Researcher: The target's very first residue, a methionine, lies inside the binding site: a greasy, flexible side chain in a loop, beside helices that carry both nonpolar and charged residues. The target is a helicase associated domain-containing protein from Micrococcales, and the binder is a 94-residue minibinder.

Target sequence: MRNLKDILAFYETEGRLPTTSERTARQRALGAWLHRRRQDVVSGTLSATYREALSVIPGWEAPSTWRADNETRWHRRLDEVAEYLAAGHGWPRHKGFADEAERILGVWLHVQRISHRQGKLDAARKAKLNESLPGWREGWPRSGGRAARSDLA

Starting binder sequence: SSSSSSSSSLVRLFIVILALFADDGGDAEDDIDFLRIIFRIAMRKFRAQATTEEEKEEVRASIKKSRSILKEISVALKKKNPEALRSLLKSLAQ

Folding the sequences together gives this model.
């Protein structure tokens, strides 16, 4: 019940249904829940209550494509790294004592650097990284923020 | 192809959702918020589906009626009177 309310609220706010690639754990759980309800449609076991409530959203039974989910997730991570830097932190780390939130961003950024070195980074994605995250390929020296001051100790 | 009865479909949806609230045990304000969200989504859907002036007028009339019904449901939920709510829904289903 709460999942259904939260999905409809998400839909009203975002103009789309949640996927398993959303920014927050709650939103990803809503995407997974919705996927299971789509399976219930295929198997003919969806409750009449859920069918009626979800039917207010045209096309809710069609899942998002893998490519659309991938693009959504990529742009979300880009924005999250930009927010992390704007908060006065240095580049997110993927190793060491980074907390879970920092490590997720650090790993994502590391993958972009690897992809670029291998010549596999899409030109549009490279342009977005250059625009939104200047200096992303090299990373910053440790002197670039509060984390950098901590490093001096 | 065929026109839909927006007001009747919405009342049926309210009845179904209120049955879910009985299982969930949530407070009245959460239930009212949920019904408002459903109402707004459904109205947007019905407006988008209406193409002729006749269909648009039917949607406008359905919205007015459904808003009035939602207001009565909201009052009944705030009073925590399940018998009044059941009586209201029963009379509206006729």
């Amino acid at each position: 019940m709460r999942n259904l309310k939260d999905i409809l609220a998400f839909y009203e706010t975002e103009g789309r249904l949640p996927t398993t690639s959303e920014r927050t754990a709650r939103q990803r759980a809503l995407g997974a829940w919705l996927h299971r309800r789509r399976q219930d449609v295929v198997s003919g076991t969806l409750s009449a209550t859920y069918r009626e409530a979800l039917s207010v959203i045209p096309g809710w039974e069609a899942p998002s494509t893998w490519r659309a989910d991938n693009e959504t997730r990529w742009h979300r991570r880009l924005d999250e790294v930009a927010e992390y830097l704007a908060a006065g932190h240095g580049w997110p780390r993927h190793k060491g004592f980074a907390d879970e939130a920092e490590r997720i961003l650090g790993v994502w950024l590391h993958v972009q650097r690897i992809s670029h070195r291998q010549g596999k980074l899409d030109a549009a994605r490279k342009a977005k990284l250059n625009e939104s995250l200047p200096g992303w390929r090299e990373g910053w020296p440790r002197s670039g923020g509060r984390a950098a001051r901590s490093d001096l100790a | 192809s065929s026109s839909s009865s927006s007001s009747s479909s919405l009342v049926r949806l309210f009845i179904v959702i209120l049955a879910l609230f009985a299982d969930d045990g949530g407070d009245a304000e959460d239930d009212i918020d949920f019904l408002r969200i459903i109402f707004r989504i459904a109205m947007r859907k019905f407006r988008a589906q209406a193409t002729t002036e006749e269909e648009k007028e039917e949607v406008r009339a359905s919205i007015k009626k459904s808003r009035s019904i939602l207001k009565e449901i909201s009052v009944a939920l705030k009073k925590k009177n399940p018998e009044a709510l059941r009586s209201l829904l029963k009379s509206l289903a006729q």

Modeller: Everything here is computed, not measured: the structures are predicted, and each effect on binding comes from how a structure prediction model scores the interface. In the starting pose, binder helices 1 and 2 do the work. Ile37, Ile38 and Ile41 cover the target's Leu8, Phe34 reaches Met1 and Lys5, and Arg40 pairs with the target's Glu12.

Researcher: The starting design is the incumbent. Round one is Asp24Ser/Asp30Ser/Glu57Gln, in a loop, helix 2 and helix 3. Better, worse or tie?

Modeller: Tie, by prediction, so the incumbent stays. Asp30 forms a salt bridge with the target's Lys5, and Ser30 replaces it with a hydrogen bond. Asp24 loses only a faint touch on Met1, and position 57 has no steady contact either way. Binder Arg44 also gains a salt bridge with the target's Glu12, which may offset the lost charge pair.

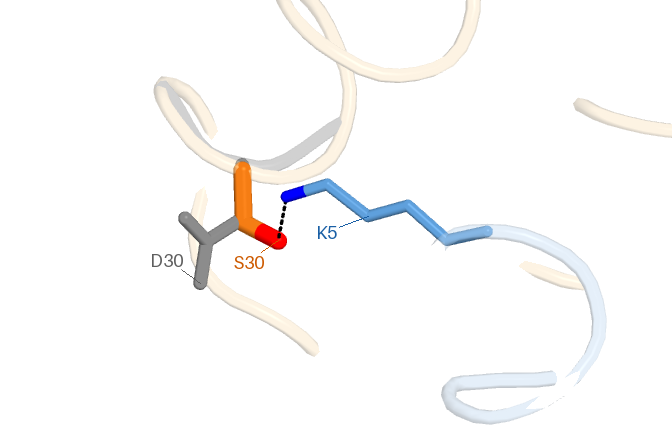
Asp30Ser on the binder beside the target's Lys5, with the old binder laid onto the new pose; old side chain gray, new one orange, target blue. Here and below, any dashes link polar atoms that lie close in one sampled model; the discussion ignores those that don't recur across predictions.

Researcher: Next, Leu20Ile/Ile37Val/Ile41Met, one swap on helix 1 and two on helix 2. Is that bad news for binding?

Modeller: Yes, predicted bad news; the incumbent stays. Leu20 packs on the target's Met1 and Thr49, Ile37 on Leu8 and Ala9, and Ile41 on Leu8, Tyr11, Glu12 and Val56. The variant has no pose reliable enough to show new contacts. All three replacements are still nonpolar, so shape is a likelier culprit than polarity, though the round can't say at which position.

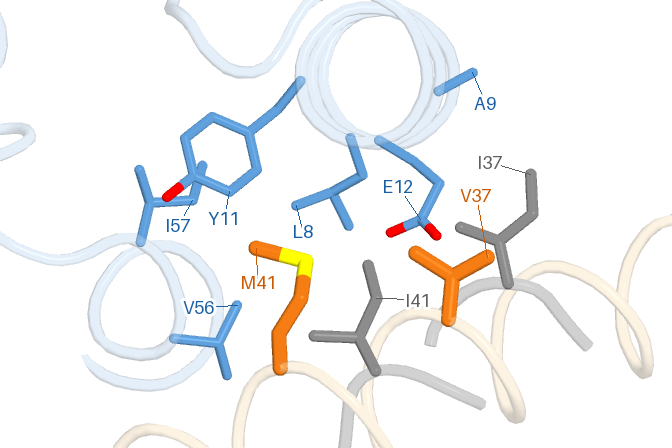
Ile37Val and Ile41Met on the binder, with the target's Leu8, Ala9, Tyr11, Glu12, Val56 and Ile57.

Researcher: Asp24Ser/Asp30Ser, this time without the helix 3 swap: good idea or bad idea?

Modeller: Neither, really; predicted binding holds steady and nothing is carried forward. The old contacts are the Asp30 salt bridge to the target's Lys5 and Asp24's slight brush with Met1. The new ones can't be read with confidence. Serine is polar but uncharged, so the Lys5 pair is probably helpful rather than essential in this incumbent.

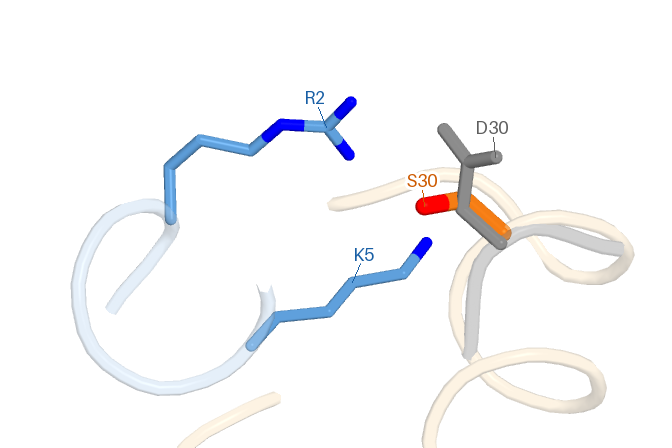
Asp30Ser on the binder, laid onto the earlier design's pose, with the target's Arg2 and Lys5.

Researcher: Phe21Leu/Ala42Leu puts a leucine on each of the two main helices. How would you tag it against the incumbent?

Modeller: Tie, as modelled, and the incumbent is unchanged. Phe21 packs on the target's Met1, while Ala42 has no steady contact. The variant's own pose is too uncertain to interpret. Leucine is smaller than phenylalanine but still greasy, which may be enough beside a methionine.

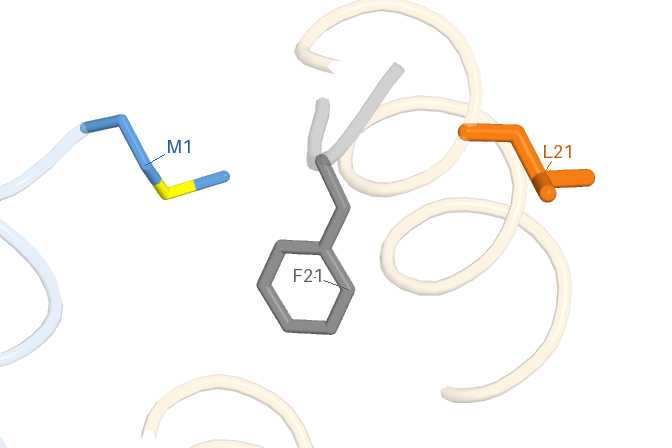
Phe21Leu on the binder, laid onto the earlier design's pose, with the target's Met1.

Researcher: Leu13Glu/Phe34Asp places an acid on helix 1 and another on helix 2. Is it bad news for the binder?

Modeller: Yes, binding is predicted to weaken, and the incumbent stays. Leu13 packs on the target's Glu52, and Phe34 covers Met1, Leu4, Lys5 and Leu8. No dependable pose shows what replaces those contacts. Glu13 would bring a negative charge towards another negative charge, and Asp34 gives up a large nonpolar surface; either could plausibly hurt, and the round doesn't separate them.

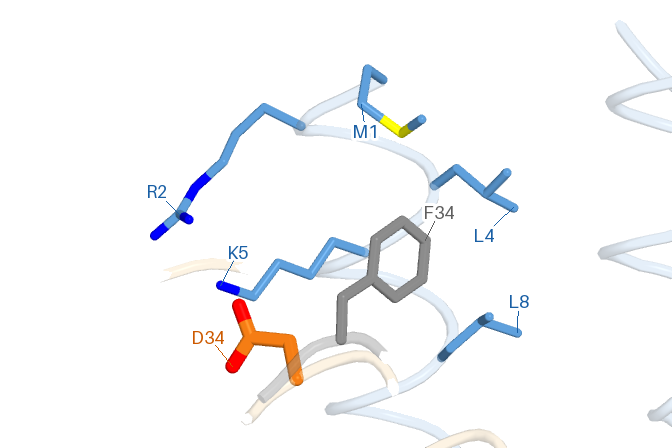
Phe34Asp on the binder, laid onto the earlier design's pose, with the target's Met1, Arg2, Leu4, Lys5 and Leu8.

Researcher: Leu13Phe/Ile37Val/Arg40Tyr: good idea or bad idea for binding?

Modeller: Bad idea; predicted binding drops, so none of it is kept. Leu13 packs on the target's Glu52, Ile37 on Leu8 and Ala9, and Arg40 both packs on Glu12 and pairs with its charge. The new contacts are unresolved. Tyrosine can't supply arginine's positive charge, a probable cost opposite Glu12, but the other two swaps may share the blame.

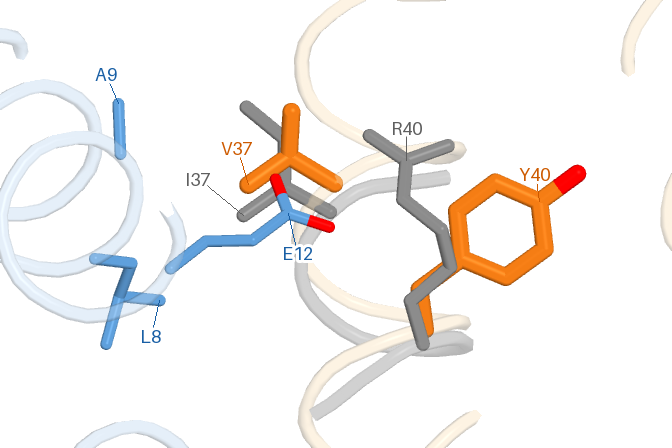
Ile37Val and Arg40Tyr on the binder, laid onto the earlier design's pose, with the target's Leu8, Ala9 and Glu12.

Researcher: Val16Ala/Ile37Leu trims a helix 1 side chain and reshapes one on helix 2. Better, worse or tie?

Modeller: Better, and by a large predicted margin: this is the new incumbent, carrying Ala16 and Leu37. Val16 packs on the target's Thr49; Ala16 touches Thr49 and Glu52. Leu37 keeps Ile37's contacts with Leu8 and Ala9 and adds Glu12. Elsewhere, Arg12 gains a salt bridge with Glu52, and Ile38 reaches Ala53 and Val56, while Arg40 loses its packing on Glu12. The smaller alanine may let the surfaces settle closer, but the two swaps aren't tested apart.

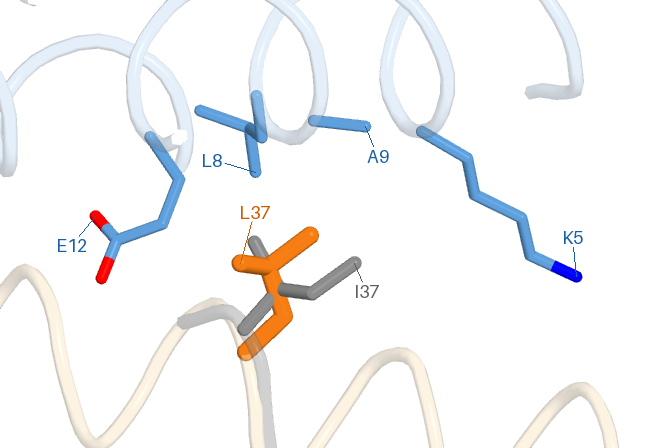
Ile37Leu on the binder, with the target's Lys5, Leu8, Ala9 and Glu12.

Researcher: On that design, Ala16Arg/Lys45His changes helix 1 and the far part of helix 2. Bad news, or good?

Modeller: Bad news, by prediction; Ala16 and Lys45 remain. Arg16 does form a salt bridge with the target's Glu52, but Arg12 loses its own, so one pair seems merely to replace another. Lys45 bonds to the backbone of Ser55 and packs on Val56 and Pro58; His45 bonds to Tyr11 instead and keeps only Pro58. Contacts from Leu13 to Val56 and from Ile38 to Ala53 also go.

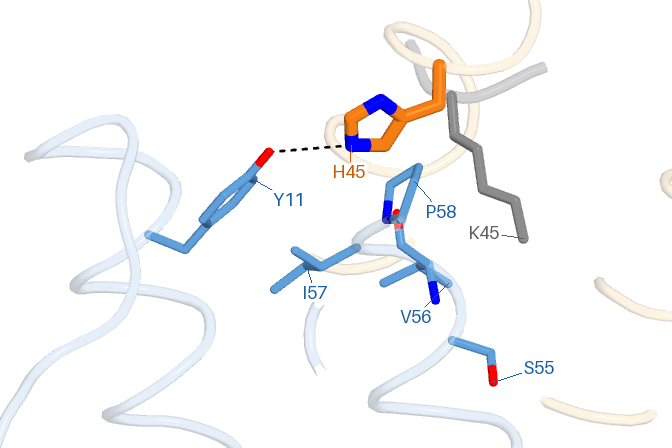
Lys45His on the binder, with the target's Tyr11, Ser55, Val56, Ile57 and Pro58.

Researcher: Ser9Ala/Leu10Met sits near the start of helix 1. Good idea or bad idea?

Modeller: Good idea; predicted affinity rises, and both swaps join the incumbent. Neither position touches the target steadily, before or after. What changes is nearby: Arg12 now packs on the target's Glu52 as well as pairing with it, and Asp24 hydrogen-bonds to the backbone of Met1. How the swaps bring that about isn't visible in the contacts.

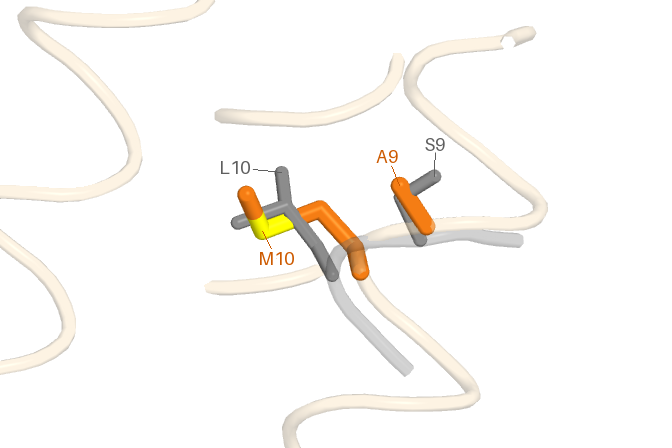
Ser9Ala and Leu10Met on the binder, with no target residue close enough to be drawn.

Researcher: Phe34Val/Ala42Leu, both on helix 2: which tag does it get against the new incumbent?

Modeller: Worse, and far worse by prediction, so Phe34 and Ala42 stay. Val34 still reaches the target's Met1, Leu4, Lys5 and Leu8, and Leu42 still packs on Val56 as Ala42 does. Asp33 even gains a salt bridge with Lys5. But Arg12 loses Glu52 entirely, and Ala16 loses Thr49. Valine is much smaller than phenylalanine and probably fills the site less well, though Leu42 can't be cleared.

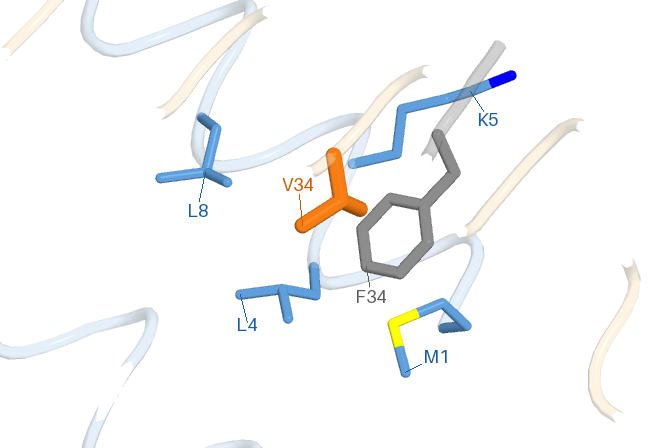
Phe34Val on the binder, with the target's Met1, Leu4, Lys5 and Leu8.

Researcher: Leu20Glu/Leu37Val/Ile41Met alters three contact positions at once. Is this bad news for binding?

Modeller: Yes, very bad news in the predictions; all three old residues stay. Leu20 packs on the target's Thr49 and Tyr50, Leu37 on Leu8, Ala9 and Glu12, and Ile41 on Leu8, Tyr11, Glu12 and Val56. The replacement contacts can't be trusted. A charged glutamate where leucine packs is a likely problem, but the other swaps remain suspects too.

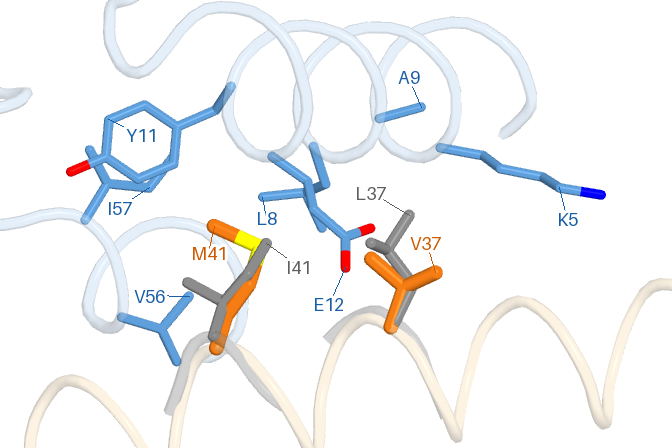
Leu37Val and Ile41Met on the binder, with the target's Lys5, Leu8, Ala9, Tyr11, Glu12, Val56 and Ile57.

Researcher: Phe14Leu/Asp31Lys/Ala48Gln falls mostly outside the contact surface. Good idea or bad?

Modeller: Good idea; binding is predicted to improve, and all three swaps enter the incumbent. Positions 14 and 48 have no steady target contact before or after, and position 31 only grazes Met1 either way. Asp30 gains a salt bridge with the target's Arg2, while Arg40 loses its pair with Glu12. That exchange doesn't clearly explain the gain.

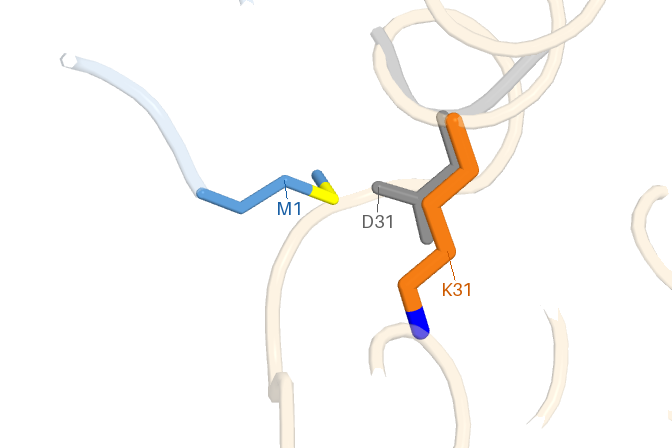
Asp31Lys on the binder beside the target's Met1, with the old binder laid onto the new pose.

Researcher: Ala16Gly/Leu20Arg changes two helix 1 positions. Better, worse or tie?

Modeller: Worse, by a wide predicted margin; Ala16 and Leu20 stay. Ala16 packs on the target's Thr49 and Glu52, whereas Gly16 barely meets Thr49. Arg20 trades Tyr50 for Met1 and keeps Thr49. Leu13 moves from Val56 to Glu52, Ile17 picks up Met1, and Arg12 loses Glu52. Glycine has no side chain to pack, which probably contributes, as may the charge at 20.

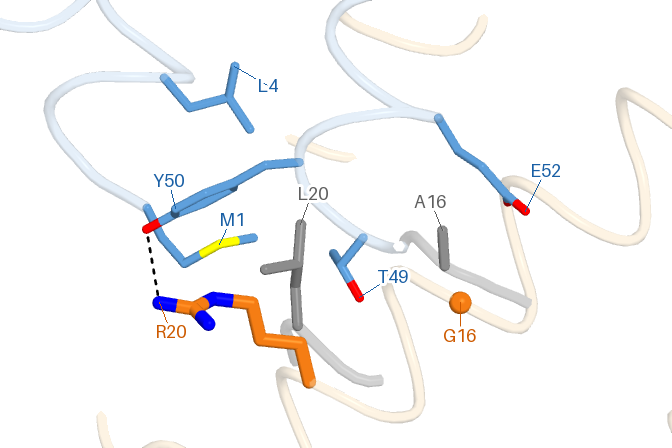
Ala16Gly and Leu20Arg on the binder, with the target's Met1, Leu4, Thr49, Tyr50 and Glu52.

Researcher: Leu37Tyr/Ile41Tyr puts two aromatics on helix 2. Is that bad news?

Modeller: Yes, badly so, as predicted, and the incumbent holds. Leu37 packs on the target's Leu8, Ala9 and Glu12; Ile41 covers Leu8, Tyr11, Glu12 and Val56. The tyrosines' contacts are unclear. They are bulkier and carry a polar group, so they probably fit this mostly nonpolar area poorly, singly or together.

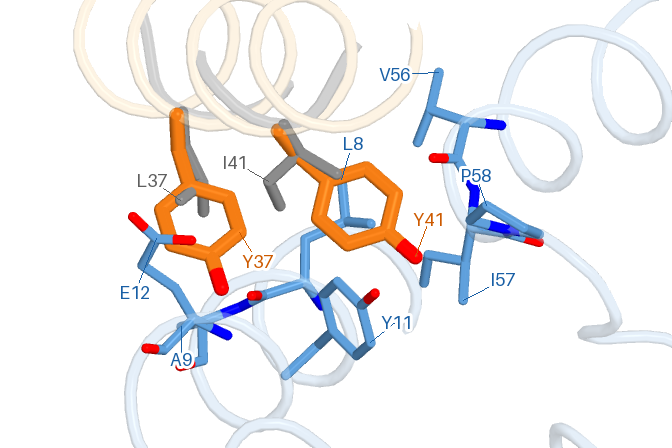
Leu37Tyr and Ile41Tyr on the binder, laid onto the earlier design's pose, with the target's Leu8, Ala9, Tyr11, Glu12, Val56, Ile57 and Pro58.

Researcher: Asp24Asn/Arg44Leu removes a charge from the loop and another from helix 2. Good idea or bad idea?

Modeller: Bad idea; the model expects weaker binding, and neither swap is kept. Arg44 pairs with the target's Glu12, while Leu44 only skims Arg76 and Glu80. Arg40 takes up a salt bridge with Glu12, but Asp30 loses Arg2, and Asn24 has a lighter hold on Met1 than Asp24. Losing Arg44's positive charge is a plausible cost, not an isolated one.

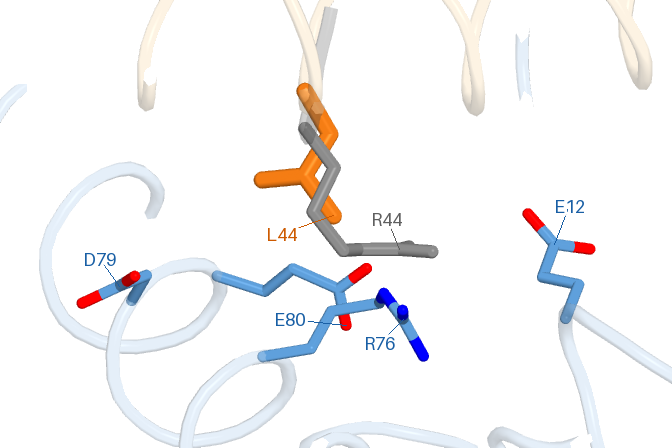
Arg44Leu on the binder, with the target's Glu12, Arg76, Asp79 and Glu80.

Researcher: Asp24Tyr/Ile38Val enlarges the loop residue and trims one on helix 2. What's the tag?

Modeller: Worse, by prediction, so Asp24 and Ile38 stay. Tyr24 still packs on the target's Met1. Ile38 packs on Leu8, Ala53 and Val56, but Val38 only lightly touches Leu8 and Val56. Leu13 and Ile17 pick up Ala53, and Leu20 gains Met1, while Ala42 loses Val56. Valine's smaller size probably leaves that patch less well covered, though Tyr24 may matter too.

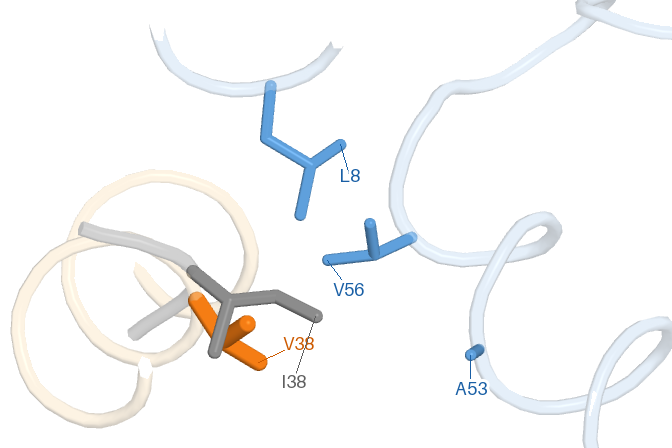
Ile38Val on the binder, with the target's Leu8, Ala53 and Val56.

Researcher: Ile38Leu/Gln48His keeps position 38 the same size and adds a ring at 48. Bad news for binding?

Modeller: Yes, predicted bad news, and the incumbent is untouched. Leu38 packs on the same target residues as Ile38: Leu8, Ala53 and Val56. His48 gains contact with the target's His75, where Gln48 has none. Asp30 loses its salt bridge with Arg2, a possible cost, but the contacts don't settle which swap is responsible.

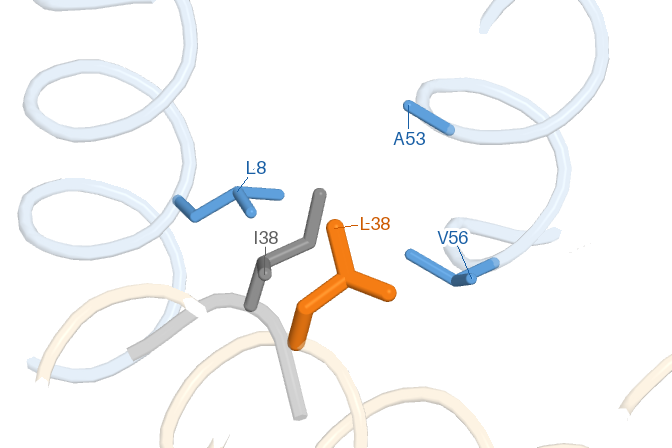
Ile38Leu on the binder, with the target's Leu8, Ala53 and Val56.

Researcher: Which design stands as the overall best, then?

Modeller: The one from the Phe14Leu/Asp31Lys/Ala48Gln round, which also carries Val16Ala, Ile37Leu, Ser9Ala and Leu10Met. It is predicted to bind far better than the starting design; whether it binds in reality is unknown.

Final binder sequence: SSSSSSSSAMVRLLIAILALFADDGGDAEDKIDFLRLIFRIAMRKFRQQATTEEEKEEVRASIKKSRSILKEISVALKKKNPEALRSLLKSLAQ

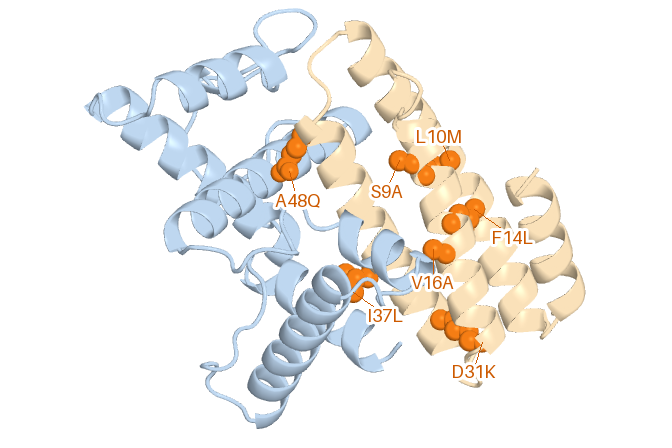
The whole final complex, target pale blue and binder pale orange, with the side chains that differ from the start as orange spheres.

Researcher: What does this target want from a binder?

Modeller: The predictions favor a nonpolar core on helix 2: Phe34 over Met1, Leu4, Lys5 and Leu8, then Leu37, Ile38 and Ile41 over Leu8, Ala9, Ala53 and Val56. Shape seems to matter there. Valine at 34, 37 or 38, methionine or tyrosine at 41, and tyrosine at 37 all appear only in losing rounds, always with partners.

On helix 1, they favor a small alanine at 16, with valine, arginine and glycine all in lower-ranked designs, and leucine at 13 and 20, where charged swaps fall only in losing rounds.

Around that core, charge should oppose charge: Arg12 towards the target's Glu52, Arg44 towards Glu12, Asp30 towards Arg2 and Lys5. Arg12 was never swapped, so its value is inferred, and serine at 30 ties in the early design. Lys45 suits the edge by Ser55, Val56 and Pro58 better than histidine does, as far as one paired round can show.

What to avoid is acids within the greasy core, bulky rings at 37 and 41, and a second arginine crowding Glu52. Phe21 looks more tolerant, since leucine there ties. And positions off the interface deserve attention: two of the improving rounds change residues with little or no target contact, for reasons the contacts leave open.